Side-chain edits in a minibinder against a Rieske domain-containing protein

Target, a Rieske domain-containing protein: MSQFVKAATTEQVQPGKCVGVKIEGVFIGIYNVKGEYYAMNNICPHLGGVLSYGFLDDSCITCPLHMWEFDVTTGKCVWPGEESLPTYPVKVEGDDILVNVDAPNVPSP

Starting binder, 88 residues: SEMARELLALIENDDYKDTDEYFERLVIFWLPFNNPEESEEVLLDYARRIMDVFRSMSPEEKKERIKMVKRKMKKQVLRDLEAEAANQ

A model of the two together, with the target as the first chain:
Amino acid sequence: MSQFVKAATTEQVQPGKCVGVKIEGVFIGIYNVKGEYYAMNNICPHLGGVLSYGFLDDSCITCPLHMWEFDVTTGKCVWPGEESLPTYPVKVEGDDILVNVDAPNVPSP
Amino acid sequence: SEMARELLALIENDDYKDTDEYFERLVIFWLPFNNPEESEEVLLDYARRIMDVFRSMSPEEKKERIKMVKRKMKKQVLRDLEAEAANQ
């Protein structure tokens, strides 16, 4: 149940880039922030925007619908709300980026 | 890349007449640039959602939205162009 599953390759997610993938029914964004990989739920809690279609600046992803901003390293909303999104454990094995969607981290308010 | 340069040229065009049409063009160019492995049909459908939101805004909100979006897009496009130059 708590298993790392291949979500993408490192070639697919270059530094400063992100991709959206669906793993075990969970829609995940995978982000490469200066060579470090992060995984966060890909659905903006405001009105369901797809975060990976937005604008990534360093660790901050901006949803393209209403411009809500989230820190992908923590899952916390930077602006304008206070809601948080789950992040997920990530590891790299060779060229494979693996994610564990059954072990979410939800930051405290 | 050619796509990055085309998008940058569009971003720097301040001589547009129709705000909705200009913003829609920005979005239609941005989505495949930023999501090259996603199908055109999925991205065009999502562009419609973005435009539904944009069209509902006041003229002042639209001006601010365009300014903000152009700044964010340009930052990414310039980073892509810099990375390409470093590889060649």

The site on the target comprises a short helical turn (Ser52 and Tyr53), strand segments that include Lys17 to Gly20, Phe55 to Asp57, Thr62, Met67 and Glu69, and loops that include Leu47 to Val50 and Pro64 to His66. The binder faces it with helices 2, 3 and 4 and the loop after helix 2. All structures and binding effects described here are predicted by computation, not measured in the laboratory. Each trial edits the best binder so far, called the parent, and is compared with it.

Trial 1. N35G+K75E is expected to be a much weaker binder than the starting design and is dropped. In the binder's loop, Asn35 rests against target Tyr53, whereas glycine keeps no steady contact. On helix 4, Lys75 forms a salt bridge with target Asp57, and glutamate puts a negative charge beside that aspartate instead. Lost packing and charge repulsion may both contribute.

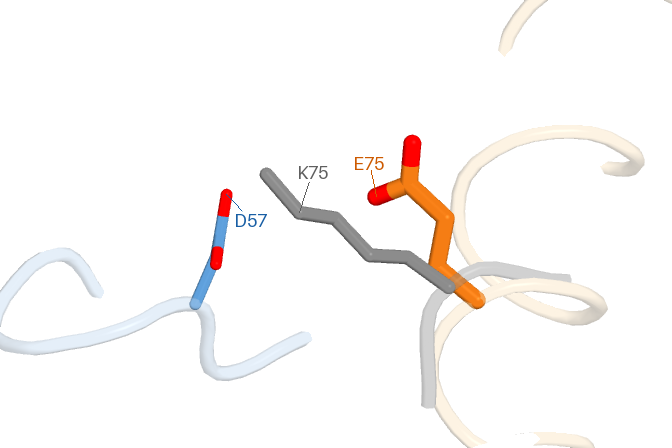
K75E beside target Asp57, with the old side chain in gray, the new one in orange and target residues in blue. Here and below, any dashes link polar atoms that lie close in one sampled model; the text goes by what most predictions agree on, which may be fewer bonds.

Trial 2. V69L gives what is expected to be a weaker binder, so valine stays. From helix 4, Val69 touches target Phe55 and Met67, but leucine reaches only Phe55. Both side chains are hydrophobic, which suggests that the compact shape of valine fits this spot better.

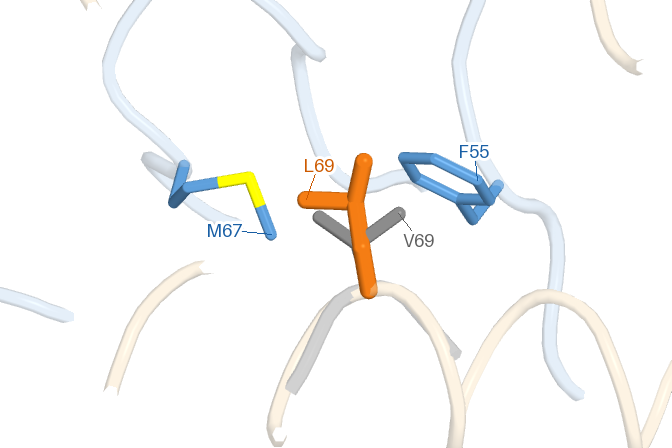
V69L with target Phe55 and Met67.

Trial 3. With N35L+I50L, the binder is expected to be weaker, and the parent stands. Leu35 still lies against target Tyr53, and Leu50 on helix 3 keeps the contacts of isoleucine with target Pro64 and Leu65. These unchanged partners do not explain the result, although binder Trp30 and Leu31 lose their interactions with Tyr53.

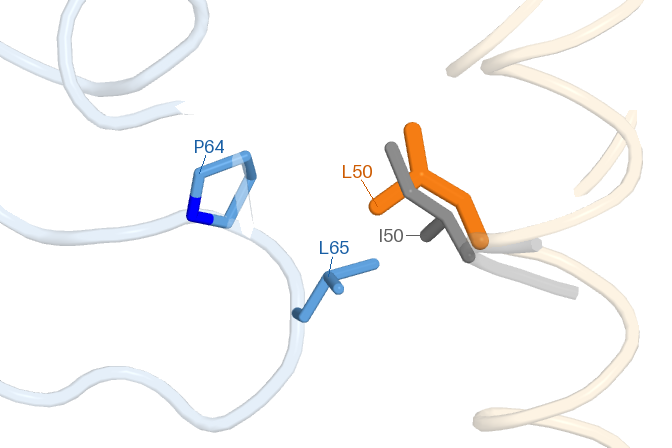
I50L with target Pro64 and Leu65.

Trial 4. L31Y+N34M, both on helix 2, is expected to bind much more weakly and is set aside. Tyr31 keeps the leucine's packing on target Tyr53 and adds a hydrogen bond to its backbone, but binder Trp30 loses its own bond there. Methionine cannot replace the hydrogen bond from Asn34 to the backbone of target Gly54, and it only grazes target Lys17. Disturbing these backbone bonds is a plausible cost.

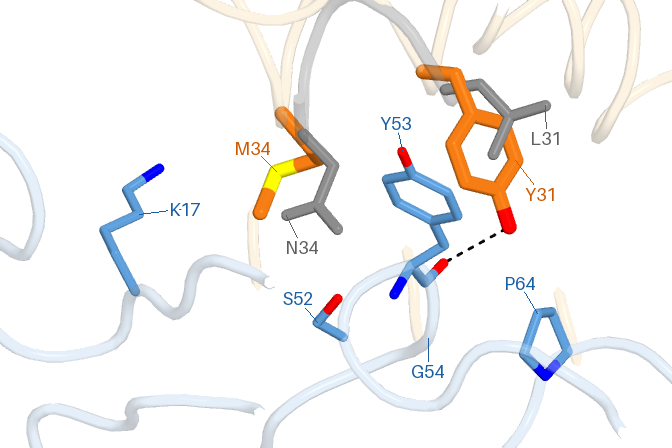
L31Y+N34M with target Lys17, Ser52, Tyr53, Gly54 and Pro64.

Trial 5. For L31R+M73W, the expectation is a much weaker binder, and neither edit is kept. Arginine gives up the nonpolar contact of Leu31 with target Tyr53, while Trp73 on helix 4 meets target Phe55 as methionine does. Binder Trp30 and Asn34 lose their hydrogen bonds to the target backbone, suggesting that one or both edits unsettle helix 2.

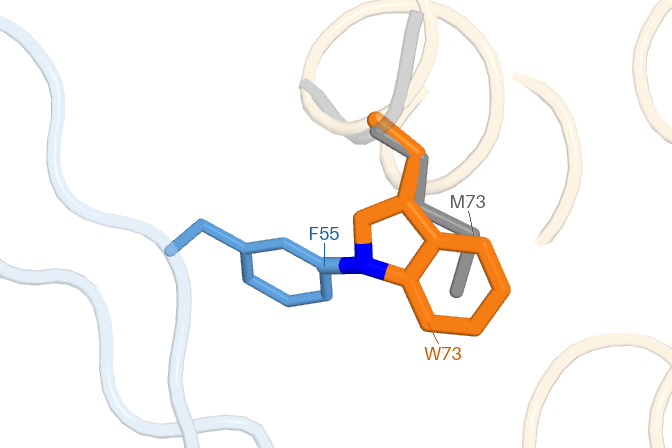
M73W with target Phe55.

Trial 6. M68F is expected to bind about as well as the parent, which is retained. On helix 4, the phenyl ring keeps the methionine's contact with target Met67 and adds target Thr62. Binder Lys72 meanwhile leaves both residues and gains a salt bridge with target Asp57, so gains and losses may cancel.

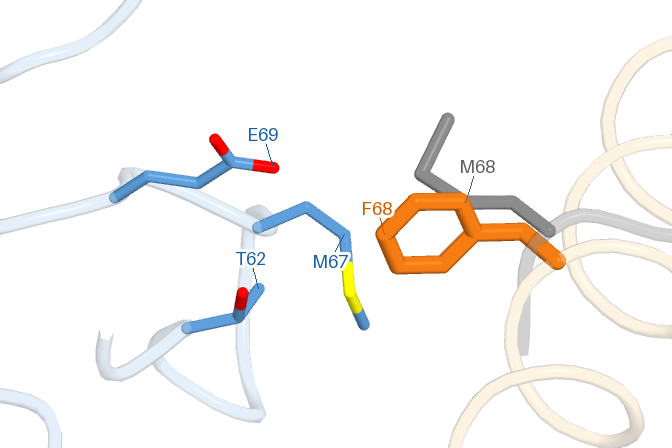
M68F with target Thr62, Met67 and Glu69.

Trial 7. E37Q+Y46F is expected to be a stronger binder and becomes the parent. In the loop, Gln37 preserves the glutamate's hydrogen bond to target Gln12 and also packs against it. On helix 3, Phe46 lacks the hydroxyl that bonds Tyr46 to the backbone of target Val50, but it keeps the packing on target Val50, Tyr53, Pro64 and Leu65 and adds Gly49. A plain aromatic ring may suit this largely nonpolar pocket, though either edit could supply the gain.

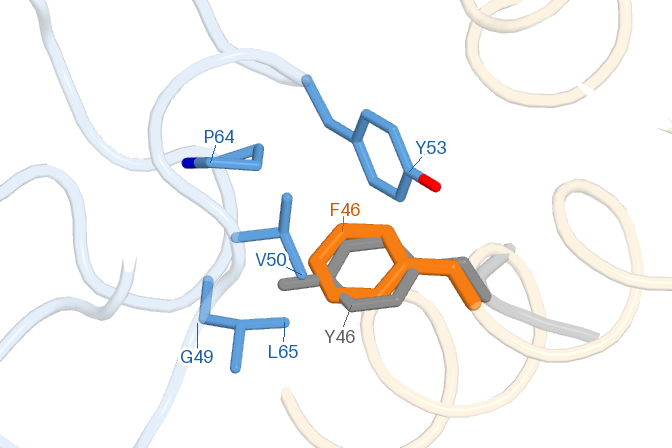
Y46F with target Gly49, Val50, Tyr53, Pro64 and Leu65.

Trial 8. E2R+N35Q yields a binder expected to be stronger, and both edits are carried forward. Position 2, on helix 1, has no steady target contact before or after. Gln35 stays against target Tyr53 and, being a carbon longer than asparagine, reaches the backbone of target Cys18 and Ser52 with hydrogen bonds. These bonds are the likelier explanation, but an indirect effect of Arg2 cannot be excluded.

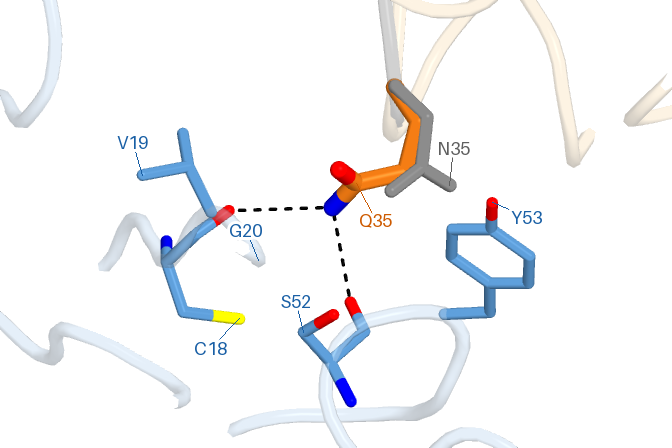
N35Q with target Cys18, Val19, Gly20, Ser52 and Tyr53.

Trial 9. Q35I is expected to be a weaker binder, and glutamine remains. Isoleucine still touches target Tyr53 but has no amide for the backbone of target Cys18 and Ser52. Because the edit is made alone, it supports the inference that position 35 contributes through hydrogen bonding as well as packing.

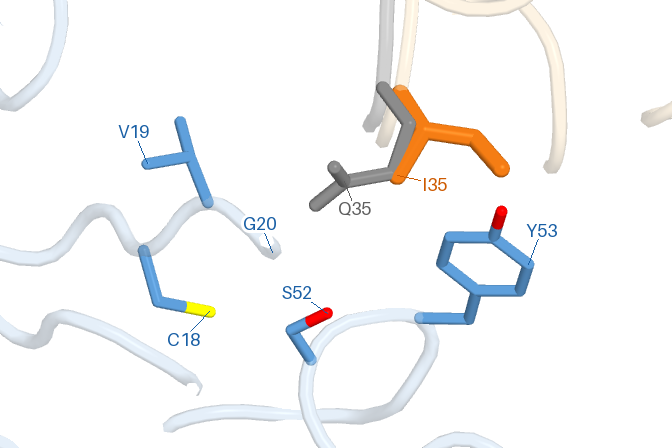
Q35I with target Cys18, Val19, Gly20, Ser52 and Tyr53.

Trial 10. A much weaker binder is expected from L31G+E38W, which is discarded. Position 31 only brushes target Tyr53 with either residue, while in the loop, tryptophan trades the contact of Glu38 with Tyr53 for target Gly20 and Phe27. Binder Asn34 loses its bond to target Gly54, and binder Phe46 loses target Leu65. Glycine may loosen helix 2, or the bulky indole may shift the loop.

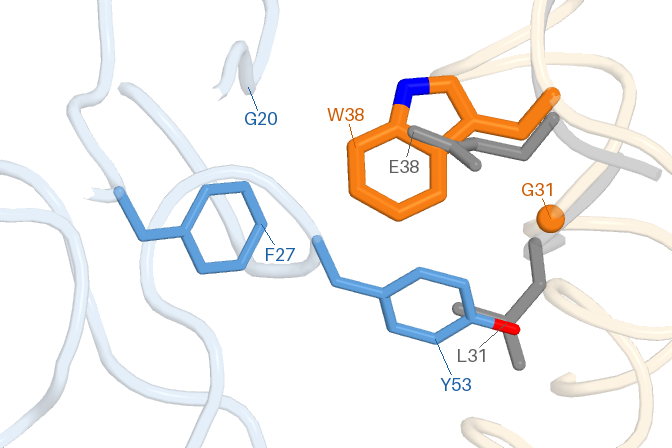
L31G+E38W with target Gly20, Phe27 and Tyr53.

Trial 11. F46Q+K72I is expected to be a much weaker binder, leaving the parent in place. Of the pocket that Phe46 fills, polar glutamine touches only target Tyr53. On helix 4, isoleucine keeps target Phe55 but gives up the packing of Lys72 on target Thr62 and Met67, along with its salt bridge to target Glu69. Either loss could account for the result.

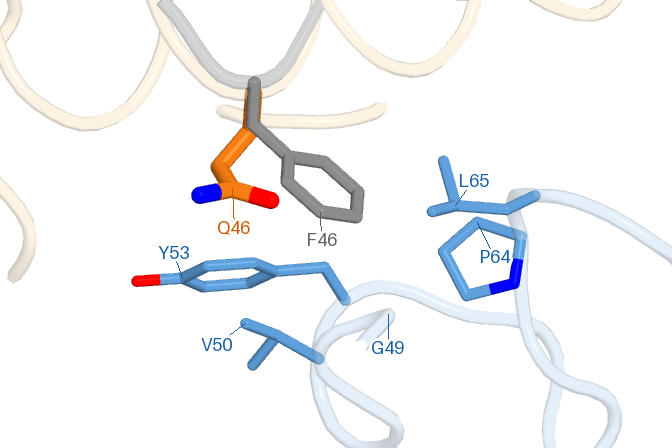
F46Q with target Gly49, Val50, Tyr53, Pro64 and Leu65.

Trial 12. I50L+R65Q is expected to weaken binding and is not adopted. Leu50 again preserves the contacts with target Pro64 and Leu65. On helix 4, Arg65 donates a hydrogen bond to the backbone of target Leu65 and lies along target Met67, whereas the shorter glutamine only skims them. That loss is the visible cost, but I50L also appears in trial 3 and may share responsibility.

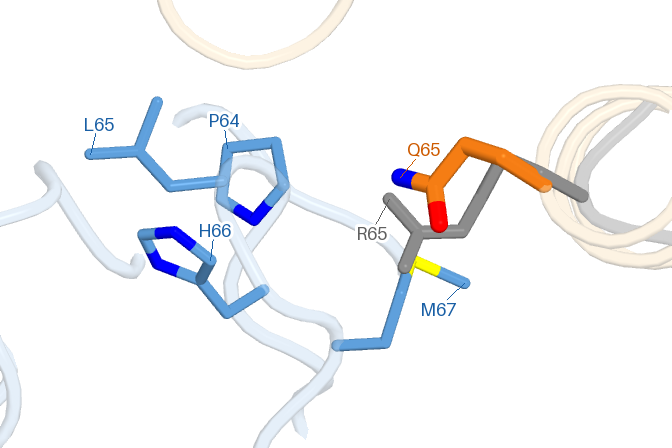
R65Q with target Pro64, Leu65, His66 and Met67.

Trial 13. The pair F46Y+K72Q is expected to make a weaker binder, so the parent is unchanged. Tyrosine regains its hydrogen bond to the backbone of target Val50 and loses the contact with Gly49. Gln72 retains only target Phe55, and a neutral amide cannot form a salt bridge with target Glu69. The result fits a preference for Phe46, Lys72 or both.

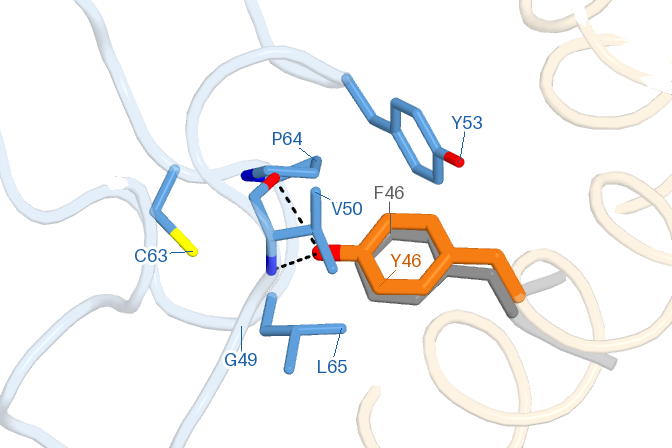
F46Y with target Gly49, Val50, Tyr53, Cys63, Pro64 and Leu65.

Trial 14. D52A is expected to leave binding essentially unchanged and is not carried forward. Neither aspartate nor alanine at this helix 3 position makes steady contact with the target, which probably explains why removing the charge matters so little.

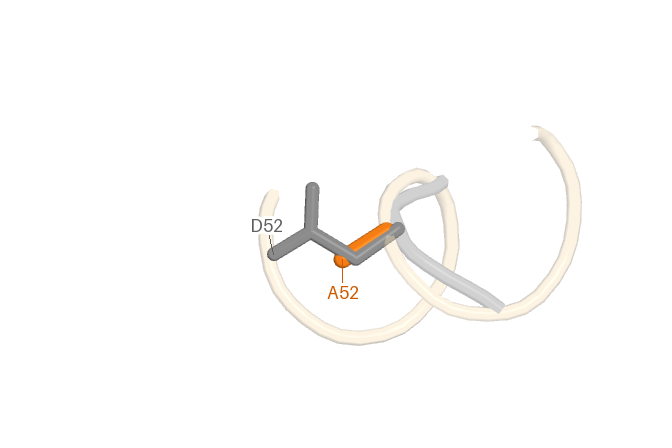
D52A, with no target residue near enough to be drawn.

Trial 15. With F46M, a weaker binder is expected, and phenylalanine is retained. Methionine holds on to target Val50, Tyr53 and Leu65 but misses Gly49 and Pro64. This isolated edit suggests that hydrophobicity is not enough, and that a broad, rigid ring fills the pocket better than a flexible chain.

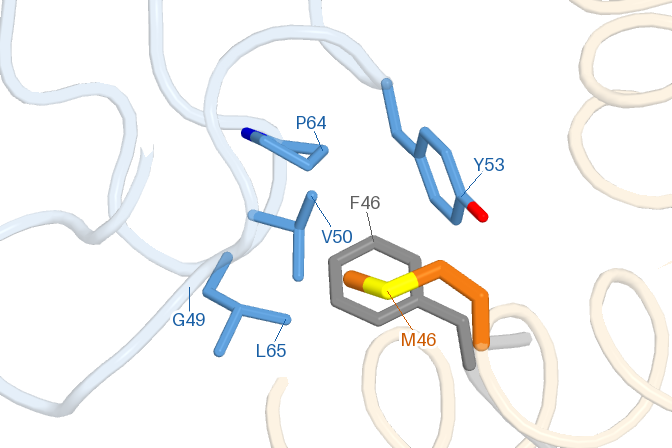
F46M with target Gly49, Val50, Tyr53, Pro64 and Leu65.

Trial 16. F46I+V69A is expected to be a much weaker binder and is dropped. Ile46 reaches only target Tyr53 within the pocket. Ala69 loses the valine's contact with target Met67 and scarcely meets Phe55. Both edits shrink a nonpolar side chain and probably leave gaps, though their separate costs are unknown.

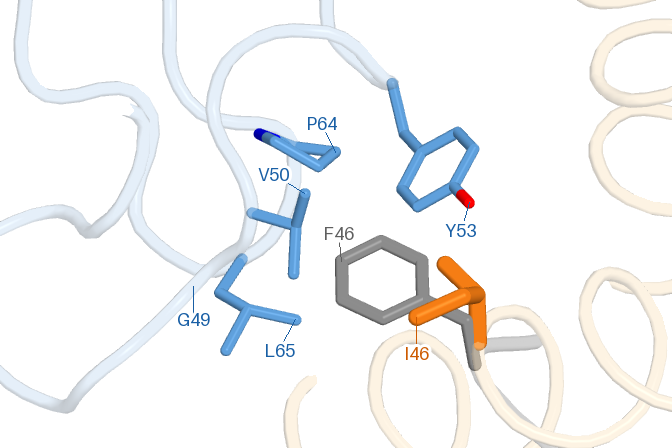
F46I with target Gly49, Val50, Tyr53, Pro64 and Leu65.

Trial 17. Q76R is expected to be a stronger binder and becomes the parent. On helix 4, Gln76 makes only glancing contact with target Phe55 and Leu56, whereas arginine packs against target Lys17. Binder Leu31 also regains its packing on target Tyr53. The added packing may outweigh the closeness of like charges, but the contacts do not fully explain the gain.

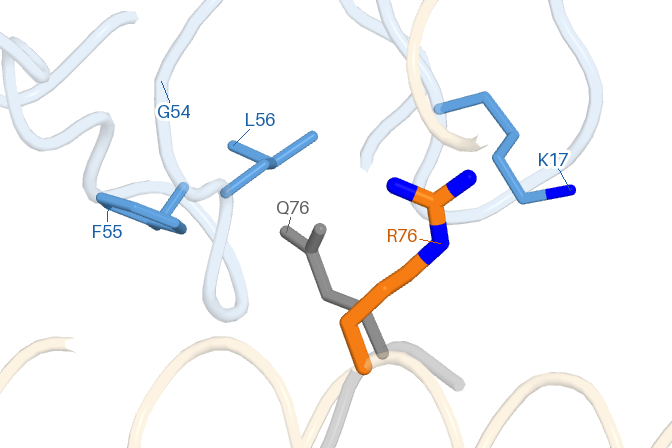
Q76R with target Lys17, Gly54, Phe55 and Leu56.

Trial 18. From Q35L+F46L, a much weaker binder is expected, and neither edit is kept. Each leucine touches only target Tyr53, so position 35 loses its bonds to the backbone of target Cys18 and Ser52, and position 46 loses the rest of its pocket. Binder Trp30, Leu31 and Leu43 also let go of Tyr53, suggesting that the disruption spreads.

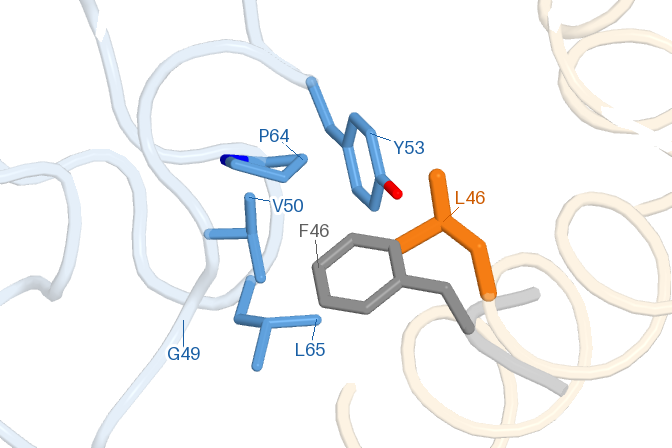
F46L with target Gly49, Val50, Tyr53, Pro64 and Leu65.

Trial 19. Q35N+R76Q is expected to be a weaker binder, and the parent stands. Asparagine keeps the contact with target Tyr53 but appears too short to bond to the backbone of target Cys18 and Ser52. Gln76 merely brushes target Lys17, against which arginine packs. Both edits restore starting residues, and the outcome agrees with trials 8 and 17.

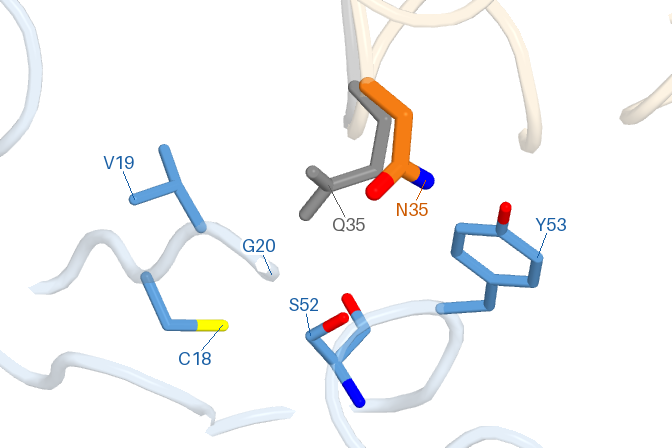
Q35N with target Cys18, Val19, Gly20, Ser52 and Tyr53.

The best design is that of trial 17, carrying E2R+N35Q+E37Q+Y46F+Q76R. It is expected to be a much stronger binder than the starting design, and its interface is predicted with confidence.

Final binder: SRMARELLALIENDDYKDTDEYFERLVIFWLPFNQPQESEEVLLDFARRIMDVFRSMSPEEKKERIKMVKRKMKKRVLRDLEAEAANQ

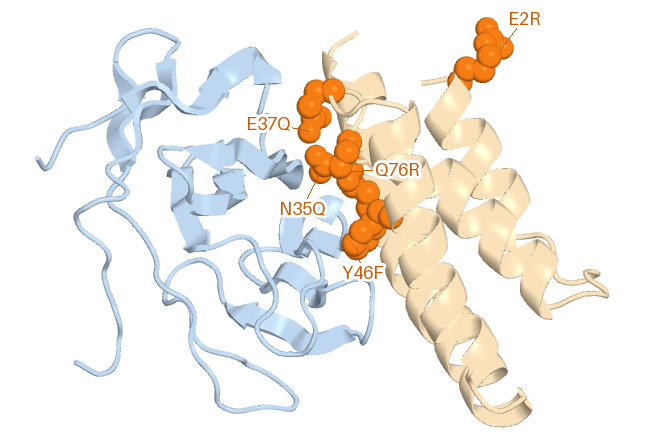
The final complex, with the target in pale blue, the binder in pale orange and side chains that differ from the start as orange spheres.

The predictions favor a binder that surrounds target Tyr53 and hydrogen-bonds to the backbone nearby. Binder Trp30, Asn34 and Gln35 supply these bonds, with position 35 best served by a long amide, while Leu31, Glu38 and Leu43 add packing. Position 46 favors a phenyl ring spanning target Gly49, Val50, Tyr53, Pro64 and Leu65, with binder Ile50 alongside.

On helix 4, the predictions favor compact Val69, with Met68 and Met73, over target Phe55 and Met67. Long, positively charged side chains line this patch: binder Arg65 reaches the backbone of target Leu65, Lys72 pairs with target Glu69, and Lys75 and Arg79 pair with target Asp57. Binder Arg76 packs against target Lys17, which also forms a salt bridge with binder Asp80.

The predictions disfavor nonaromatic residues at position 46, short or nonpolar ones at 35, and leucine at 69. On the less direct evidence of paired edits, they also argue against an acid at 75, removing the charge at 65 or 72, and replacing Leu31 or Asn34.